# A nanobody against circadian clock protein KaiB

Target sequence: MTADALSLRLYVAGDGPNSREAIANLEAIRRDYLAVPCEVEIIDVFETPQRALEEGVLLTPMLVVERAGSREMIVGSLSEPGRVLARIGLGRGAGP

Starting nanobody, numbered sequentially rather than by an antibody scheme: QVQLVESGGGLVQAGGSLRLSCAASGRTFIILRMGWFRQAQGKEREFVATIRWRGGSTYYTNSVKGRFTISRDDATNTVYLQMNSLKPEDTAIYYCAALVIDLSPGSPPGADYLYWGQGTQVTVSS

Predicted complex (target, then binder):
């Protein structure tokens, strides 16, 4: 449970092109590659700014990846799924 | 690098009006969107109003619709918040925020910068 729990939070800022692209790419990654249970949230800074402030988000889109207490941030529109999956660790650490 | 400077806060009686302004300054940036947020003592920062720089479309939180108007001046990179029919519940620190494209070398591709101002106090007395 704890070692396999994956939390994904995508911070976006309104409906700008980079934000829209990141949402679409994350949805595609979730659909096509994320077979494990994970929590996925999309957070718009212009709707819920407190969350972004607490995590120090200064660039959008920003994907925050959290697993077992470790935390990693991926900046940009998530246009290269293989690179995103490598950063998440699913291409190597995906066990039975 | 962008700096946001708010002004126009103060003390006003309920039913009164204030106009906030926030000027964005710096080198080599394009404003995509600016907005106003507020934080009452002991509460979380919340969205108030935003304006897209291109086209000027606006969006407001429900509690201020019809009372607050966001506007902009392209020539001075300044956003305004006209606050009418103020209520004690509107008391808060008001923050300006800007989403910009940073044209400086080394900026990450596919990402935009979010800048915050230092805030200006608005106090509405009954």
């Amino acid at each position: 449970m704890t070692a396999d729990a994956l939390s994904l939070r995508l911070y976006v800022a309104g409906d700008g092109p980079n934000s829209r692209e990141a949402i679409a790419n994350l949805e595609a990654i979730r659909r096509d590659y994320l077979a494990v249970p994970c929590e996925v949230e999309i957070i718009d800074v212009f709707e819920t700014p407190q969350r972004a402030l607490e995590e120090g988000v200064l660039l959008t889109p920003m994907l925050v990846v959290e697993r077992a207490g470790s935390r990693e941030m991926i900046v940009g529109s998530l246009s290269e799924p293989g690179r995103v999956l490598a950063r998440i660790g699913l291409g190597r650490g995906a066990g039975p | 690098q962008v700096q946001l400077v708010e002004s126009g806060g103060g003390l006003v009686q309920a039913g009164g009006s204030l106009r906030l302004s926030c000027a964005a300054s710096g080198r080599t940036f394009i404003i995509l969107r600016m907005g106003w947020f507020r934080q009452a003592q002991g509460k979380e920062r919340e969205f108030v109003a935003t304006i897209r720089w291109r086209g000027g479309s606006t969006y407001y939180t429900n509690s201020v619709k019809g009372r607050f108007t966001i506007s902009r001046d392209d020539a001075t990179n300044t956003v305004y918040l006209q606050m009418n029919s103020l209520k004690p519940e509107d008391t808060a620190i008001y923050y300006c925020a800007a989403l910009v494209i940073d044209l400086s070398p080394g900026s990450p591709p596919g990402a935009d910068y979010l800048y915050w101002g230092q805030g200006t106090q608005v106090t509405v007395s009954s």

All structures here, and all verdicts on whether a substitution helps, hurts or maintains binding, are computed rather than measured.

## Asp112→Tyr

The starting design is the first reference. Its Asp112, in CDR3, hydrogen-bonds to KaiB Asn18 and pairs backbone to backbone with KaiB Thr60. Swap in Asp112→Tyr and the nanobody ends up a much weaker predicted binder. The candidate has no reliable docked structure. A bulky aromatic ring is probably a poor stand-in for a compact hydrogen-bond acceptor.

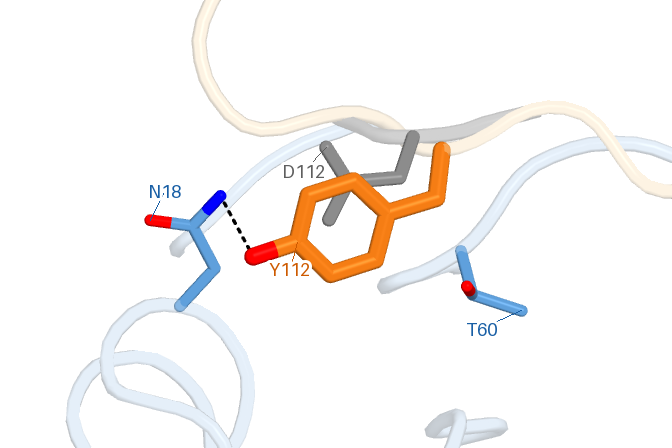
Asp112→Tyr beside KaiB Asn18 and Thr60, with the old side chain in gray, the new one in orange and target residues in blue. The close-ups each come from a single predicted structure, whose polar contacts are dashed; only those that persist from model to model count as bonds in the text.

## Ala111→Gly

Ala111, in CDR3, grazes KaiB Asn18, Leu59, Thr60, Pro61, Val75 and Gly76. For predicted binding, Ala111→Gly is harmful. The complex can no longer be modelled with confidence. The methyl group may fill a small hollow, and glycine may also loosen the loop.

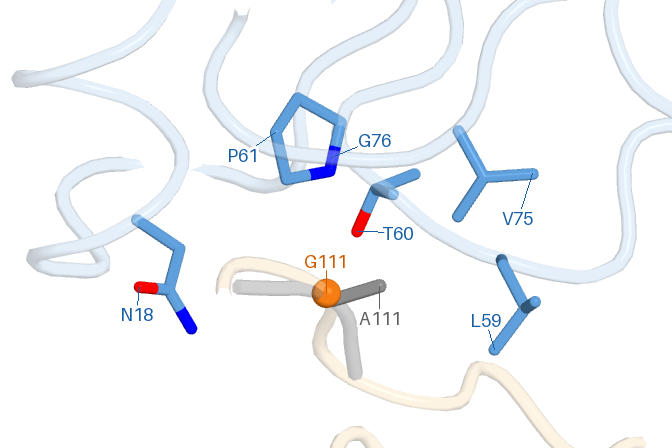
Ala111→Gly with KaiB Asn18, Leu59, Thr60, Pro61, Val75 and Gly76.

## Leu114→Val

Leu114, in CDR3, rests against KaiB Val45 and Leu58 and shares a backbone hydrogen bond with the latter. In the presence of Leu114→Val, modelled binding appears sharply diminished. No dependable binding mode emerges. Valine is hydrophobic too, but it is shorter and branches next to the backbone, so shape seems to matter.

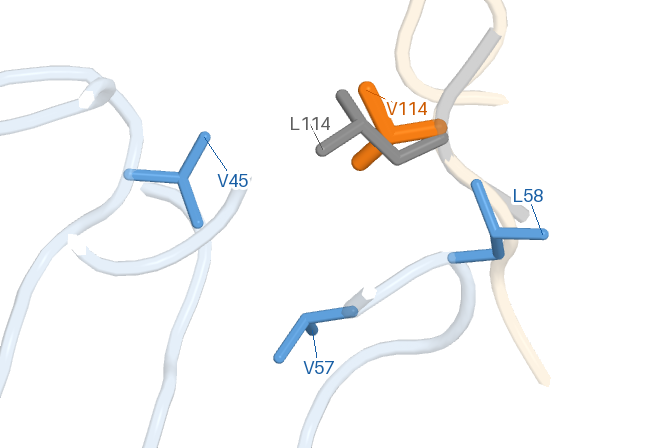
Leu114→Val laid onto the reference pose, with KaiB Val45, Val57 and Leu58.

## Ala111→Trp

This candidate puts the largest side chain in place of Ala111, which lightly touches KaiB Asn18, Leu59 to Pro61, Val75 and Gly76. Binding-wise, the Ala111→Trp variant is predicted to be severely impaired. Its placement on KaiB is uncertain. Together with the glycine result, this suggests a space that suits a methyl group but cannot hold an indole.

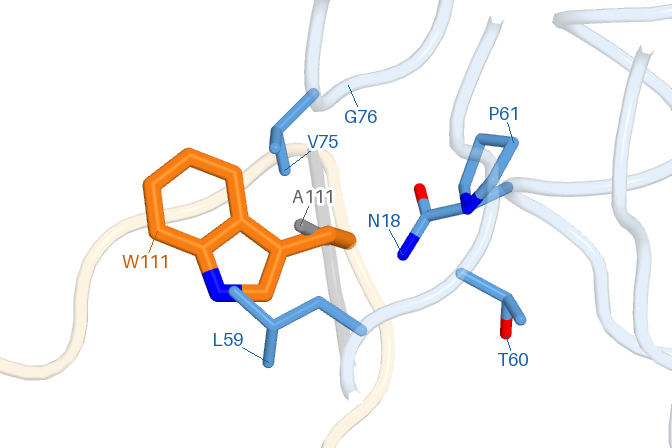
Ala111→Trp with KaiB Asn18, Leu59, Thr60, Pro61, Val75 and Gly76.

## Tyr113→Pro

Tyr113, in CDR3, lies against KaiB Leu59. Swap in Tyr113→Pro and the expected result is a weaker binder. Proline still meets Leu59, so the contacts do not explain the decline. Its rigid ring may strain a stretch where both neighbors, Asp112 and Leu114, hydrogen-bond to the target's backbone.

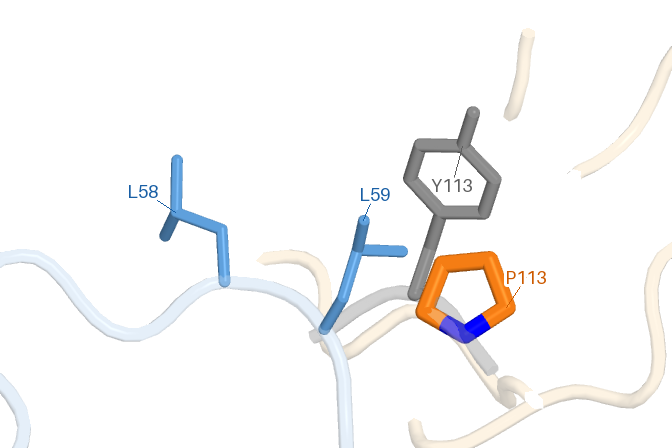
Tyr113→Pro near KaiB Leu58 and Leu59.

## Asp112→Glu

Here Asp112, the partner of KaiB Asn18 and Thr60, keeps its charge and gains a methylene. For computed binding, Asp112→Glu is very harmful. The candidate lacks a convincing pose. Negative charge alone appears insufficient, and the longer side chain may carry the carboxylate beyond where Asn18 can use it.

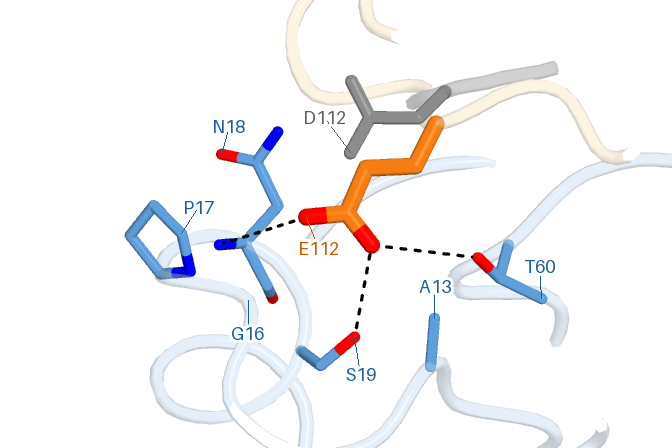
Asp112→Glu with KaiB Ala13, Gly16, Pro17, Asn18, Ser19 and Thr60.

## Ile101→Ala

Ile101 sits in CDR3 and has no consistent contact with KaiB. In the presence of Ile101→Ala, predicted binding appears enhanced, and the candidate becomes the reference. Alanine makes no lasting contact either, so any explanation is indirect. A smaller side chain may let the loop settle more easily into its bound shape.

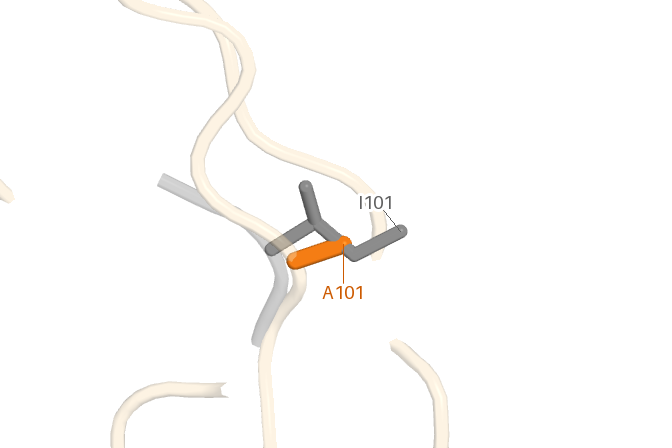
Ile101→Ala, with no target residue close enough to be drawn.

## Leu99→Arg

Leu99, near the start of CDR3, packs against KaiB Ala13 and Phe46. Binding-wise, the Leu99→Arg variant is badly impaired in the prediction. No trustworthy complex results. A long, charged side chain is probably costly to bury against this nonpolar patch.

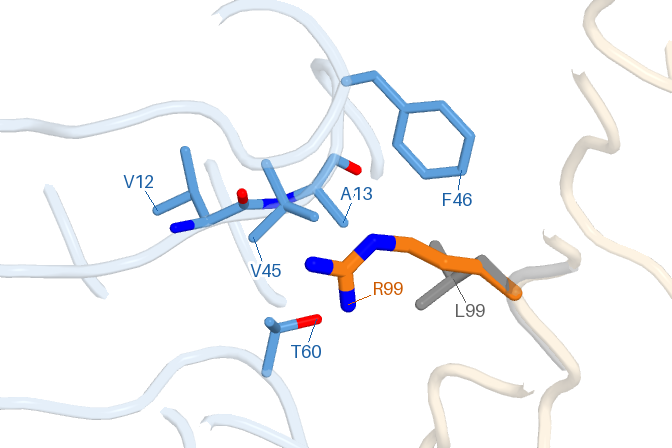
Leu99→Arg laid onto the reference pose, with KaiB Val12, Ala13, Val45, Phe46 and Thr60.

## Tyr113→Ser

This substitution replaces the Tyr113 ring, which leans on KaiB Leu59, with a small polar group. Swap in Tyr113→Ser and the nanobody ends up a stronger predicted binder, so the reference now carries Ala101 and Ser113. Serine only brushes KaiB Leu58 and Leu59. Packing on Leu59 thus looks dispensable, and serine may relieve crowding without restricting the backbone as proline does.

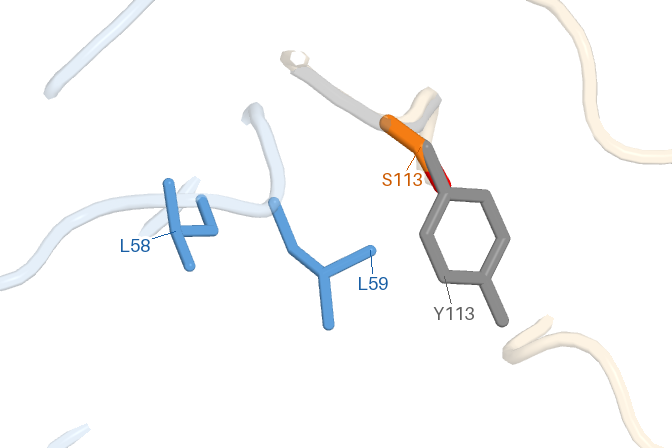
Tyr113→Ser near KaiB Leu58 and Leu59.

## Gly110→Ala

Gly110, in CDR3, forms a backbone-to-backbone hydrogen bond with KaiB Ser77. For modelled binding, Gly110→Ala is harmful. The bond survives, leaving no obvious cause among the contacts. A side chain here may carry a modest conformational cost that a methyl group does nothing to repay.

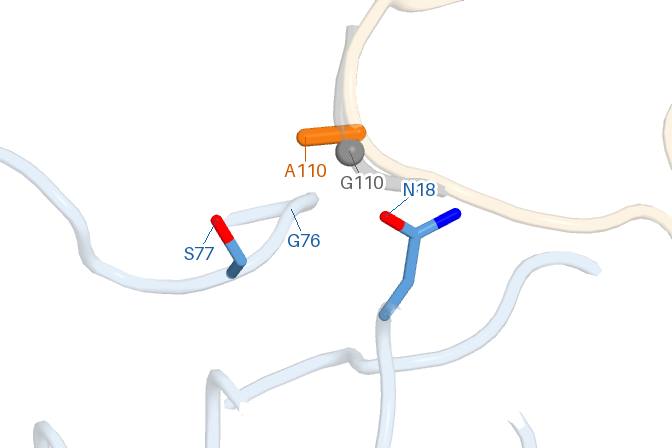
Gly110→Ala with KaiB Asn18, Gly76 and Ser77.

## Leu114→Asp

In the current reference, Leu114 touches KaiB Val45, Phe46 and Leu58 and keeps its backbone bond to Leu58. In the presence of Leu114→Asp, predicted binding appears greatly diminished. The model cannot place the candidate reliably. Aspartate branches like leucine, but it would put a charge among hydrophobic side chains, which likely accounts for the loss.

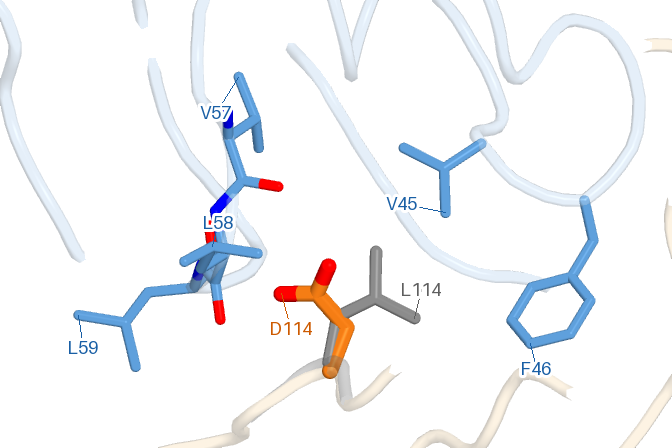
Leu114→Asp laid onto the reference pose, with KaiB Val45, Phe46, Val57, Leu58 and Leu59.

## Leu114→Tyr

An aromatic ring now replaces Leu114 against KaiB Val45, Phe46 and Leu58. Binding-wise, the Leu114→Tyr variant is computed to be heavily impaired. Tyrosine retains those contacts and the Leu58 backbone bond, and adds a hydrogen bond to the backbone of Val45. However, nanobody Thr50 in CDR2 loses its contact with Phe46, hinting that the larger ring disturbs the surrounding fit.

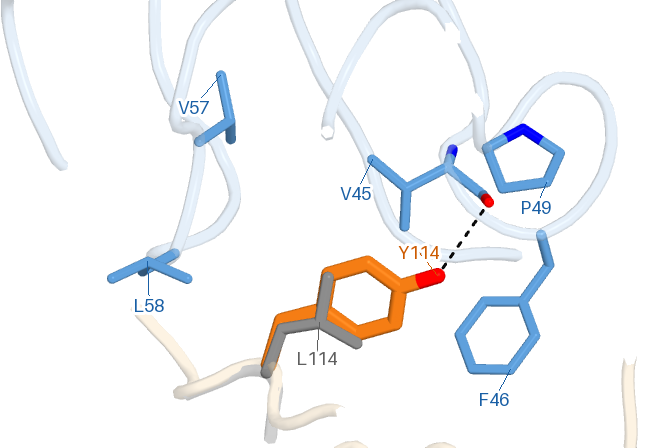
Leu114→Tyr with KaiB Val45, Phe46, Pro49, Val57 and Leu58.

## Asp112→Leu

Leucine has roughly the outline of Asp112, which hydrogen-bonds to KaiB Asn18 and the Thr60 backbone, but it is nonpolar. Swap in Asp112→Leu and the model gives a far weaker binder. There is no well-defined pose. Read alongside tyrosine and glutamate, this implies that the site needs both the short reach and the polarity of aspartate.

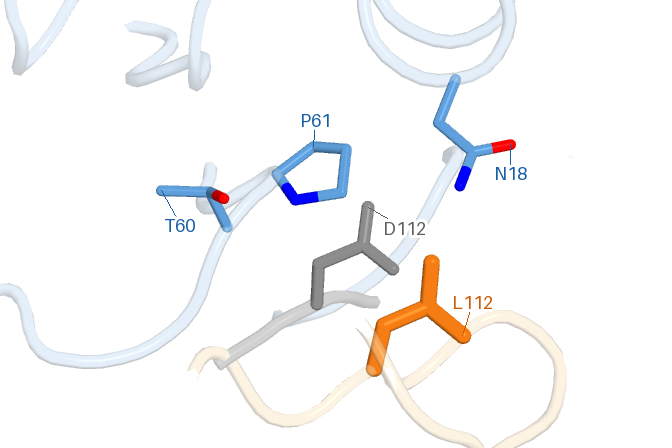
Asp112→Leu with KaiB Asn18, Thr60 and Pro61.

## Gly110→Asp

This candidate adds a carboxylate at Gly110, whose backbone bonds to that of KaiB Ser77. For predicted binding, Gly110→Asp is essentially inconsequential, and the reference keeps glycine. Aspartate packs against KaiB Gly76 and Ser77 and hydrogen-bonds to both the side chain and the backbone of Ser77, replacing the backbone-to-backbone bond. These interactions may just offset the cost of a side chain, which alanine could not do.

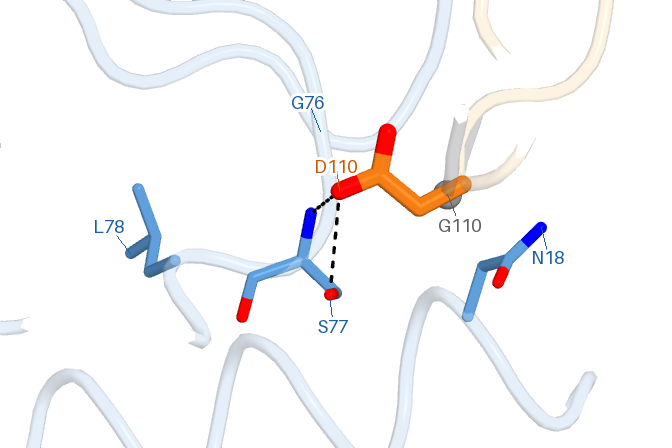
Gly110→Asp with KaiB Asn18, Gly76, Ser77 and Leu78.

## Leu99→Pro

Leu99, which sits against KaiB Ala13 and Phe46, is exchanged for a cyclic residue. In the presence of Leu99→Pro, computed binding appears enhanced, and the substitution joins Ala101 and Ser113 in the reference.

Proline keeps both contacts while the surroundings shift. Framework residues Phe37 and Trp116 now reach KaiB Val45, whereas nanobody Pro108 leaves KaiB Val75 and Leu114 leaves KaiB Phe46. Unlike arginine, proline keeps the patch nonpolar, and it may also steady the base of CDR3 and let the framework sit closer.

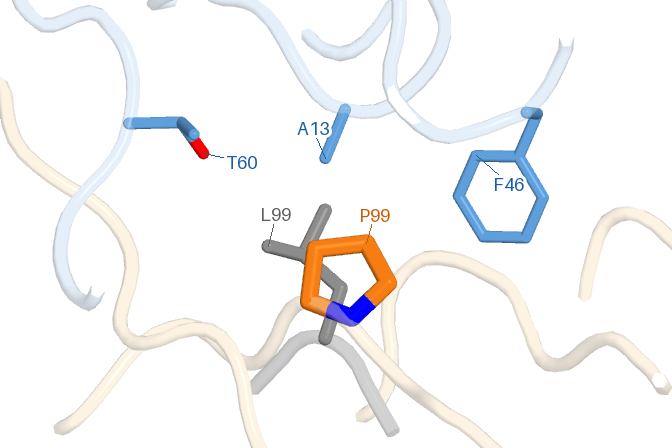
Leu99→Pro with KaiB Ala13, Phe46 and Thr60.

## Leu114→Trp

With Pro99 in place, Leu114 packs against KaiB Val45 and bonds to the backbone of KaiB Leu58. Binding-wise, the Leu114→Trp variant is expected to be strongly impaired.

Tryptophan keeps the backbone bond, touches KaiB Ala13, Val45, Phe46, Leu58 and Thr60, and hydrogen-bonds to Thr60. Meanwhile, framework Phe37 loses Val45, and Trp116 loses both Val45 and Pro49 on the target. As with tyrosine, the large ring seems to gain its contacts at its neighbors' expense.

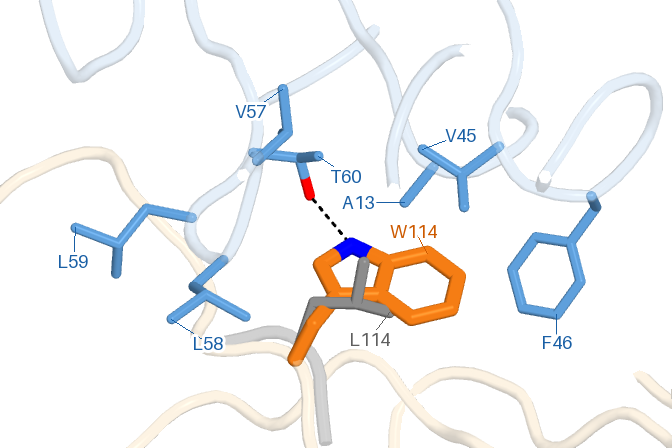
Leu114→Trp with KaiB Ala13, Val45, Phe46, Val57, Leu58, Leu59 and Thr60.

## Arg33→Glu

Arg33, in CDR1, forms a salt bridge with KaiB Asp15 and lies against KaiB Phe46. Swap in Arg33→Glu and the nanobody ends up a much weaker binder by prediction. No credible docking arrangement remains. Reversing the charge probably turns attraction to Asp15 into repulsion, and may also give up packing on Phe46.

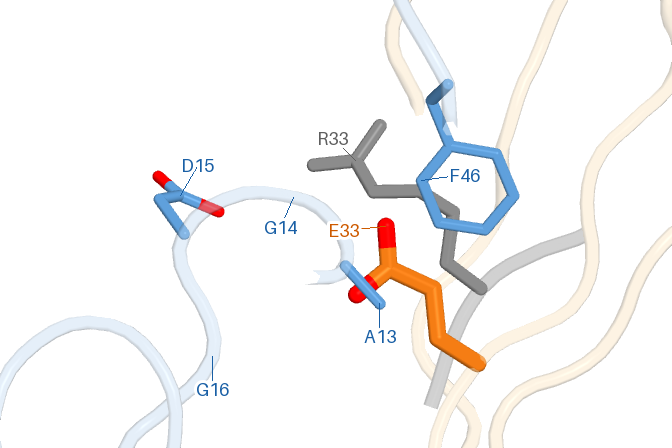
Arg33→Glu with KaiB Ala13, Gly14, Asp15, Gly16 and Phe46.

## The best design

The best design carries Leu99→Pro/Ile101→Ala/Tyr113→Ser, all in CDR3. It is predicted to bind far better than the starting nanobody, and its interface is modelled with confidence.

Final sequence: QVQLVESGGGLVQAGGSLRLSCAASGRTFIILRMGWFRQAQGKEREFVATIRWRGGSTYYTNSVKGRFTISRDDATNTVYLQMNSLKPEDTAIYYCAAPVADLSPGSPPGADSLYWGQGTQVTVSS

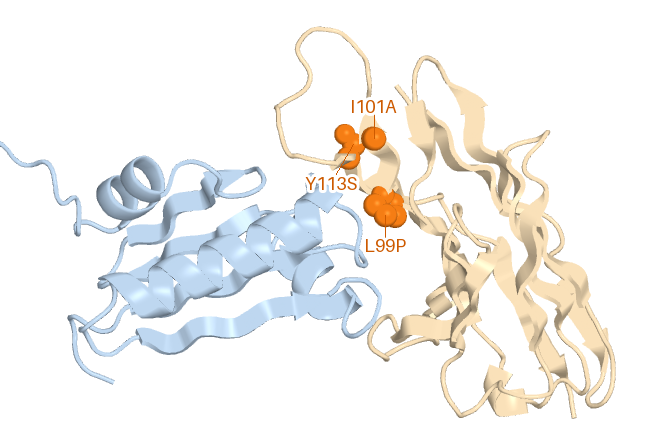
The whole final complex, with KaiB in pale blue, the nanobody in pale orange and side chains that differ from the start as orange spheres.

## What KaiB wants from a binder

The predictions favor a closely fitted nonpolar surface over KaiB Ala13, Val45, Phe46, Pro49 and Leu53. The nanobody supplies it through Pro99 and Leu114 in CDR3, with framework Phe37, Phe47 and Trp116 and with Thr50 in CDR2, although these last four are untested by substitution. Position 99 suits a compact, uncharged residue. At 114, leucine is preferred to every shorter, charged or aromatic alternative tried.

They also favor a CDR3 that hydrogen-bonds to the target's backbone, with Gly110 meeting KaiB Ser77, Asp112 meeting Thr60 and Leu114 meeting Leu58. Position 112 calls for aspartate facing KaiB Asn18, and 111 for alanine. Position 110 accepts glycine or aspartate. Small residues do better than the original bulky ones at 101 and 113, provided that 113 is not proline.

Opposite KaiB Asp15, the predictions favor positive charge, supplied by Arg33 and, in the final model, by Arg52 in CDR2. Framework Arg45 adds a backbone hydrogen bond to KaiB Gln50, while framework Glu44 sits near the like charge of KaiB Glu54, a pairing left unexplored.

The main things to avoid are an acid at 33, charge in the hydrophobic patch and large rings at 111, 112 or 114. In these predictions, a side chain that makes more contacts is no gain if it displaces those around it.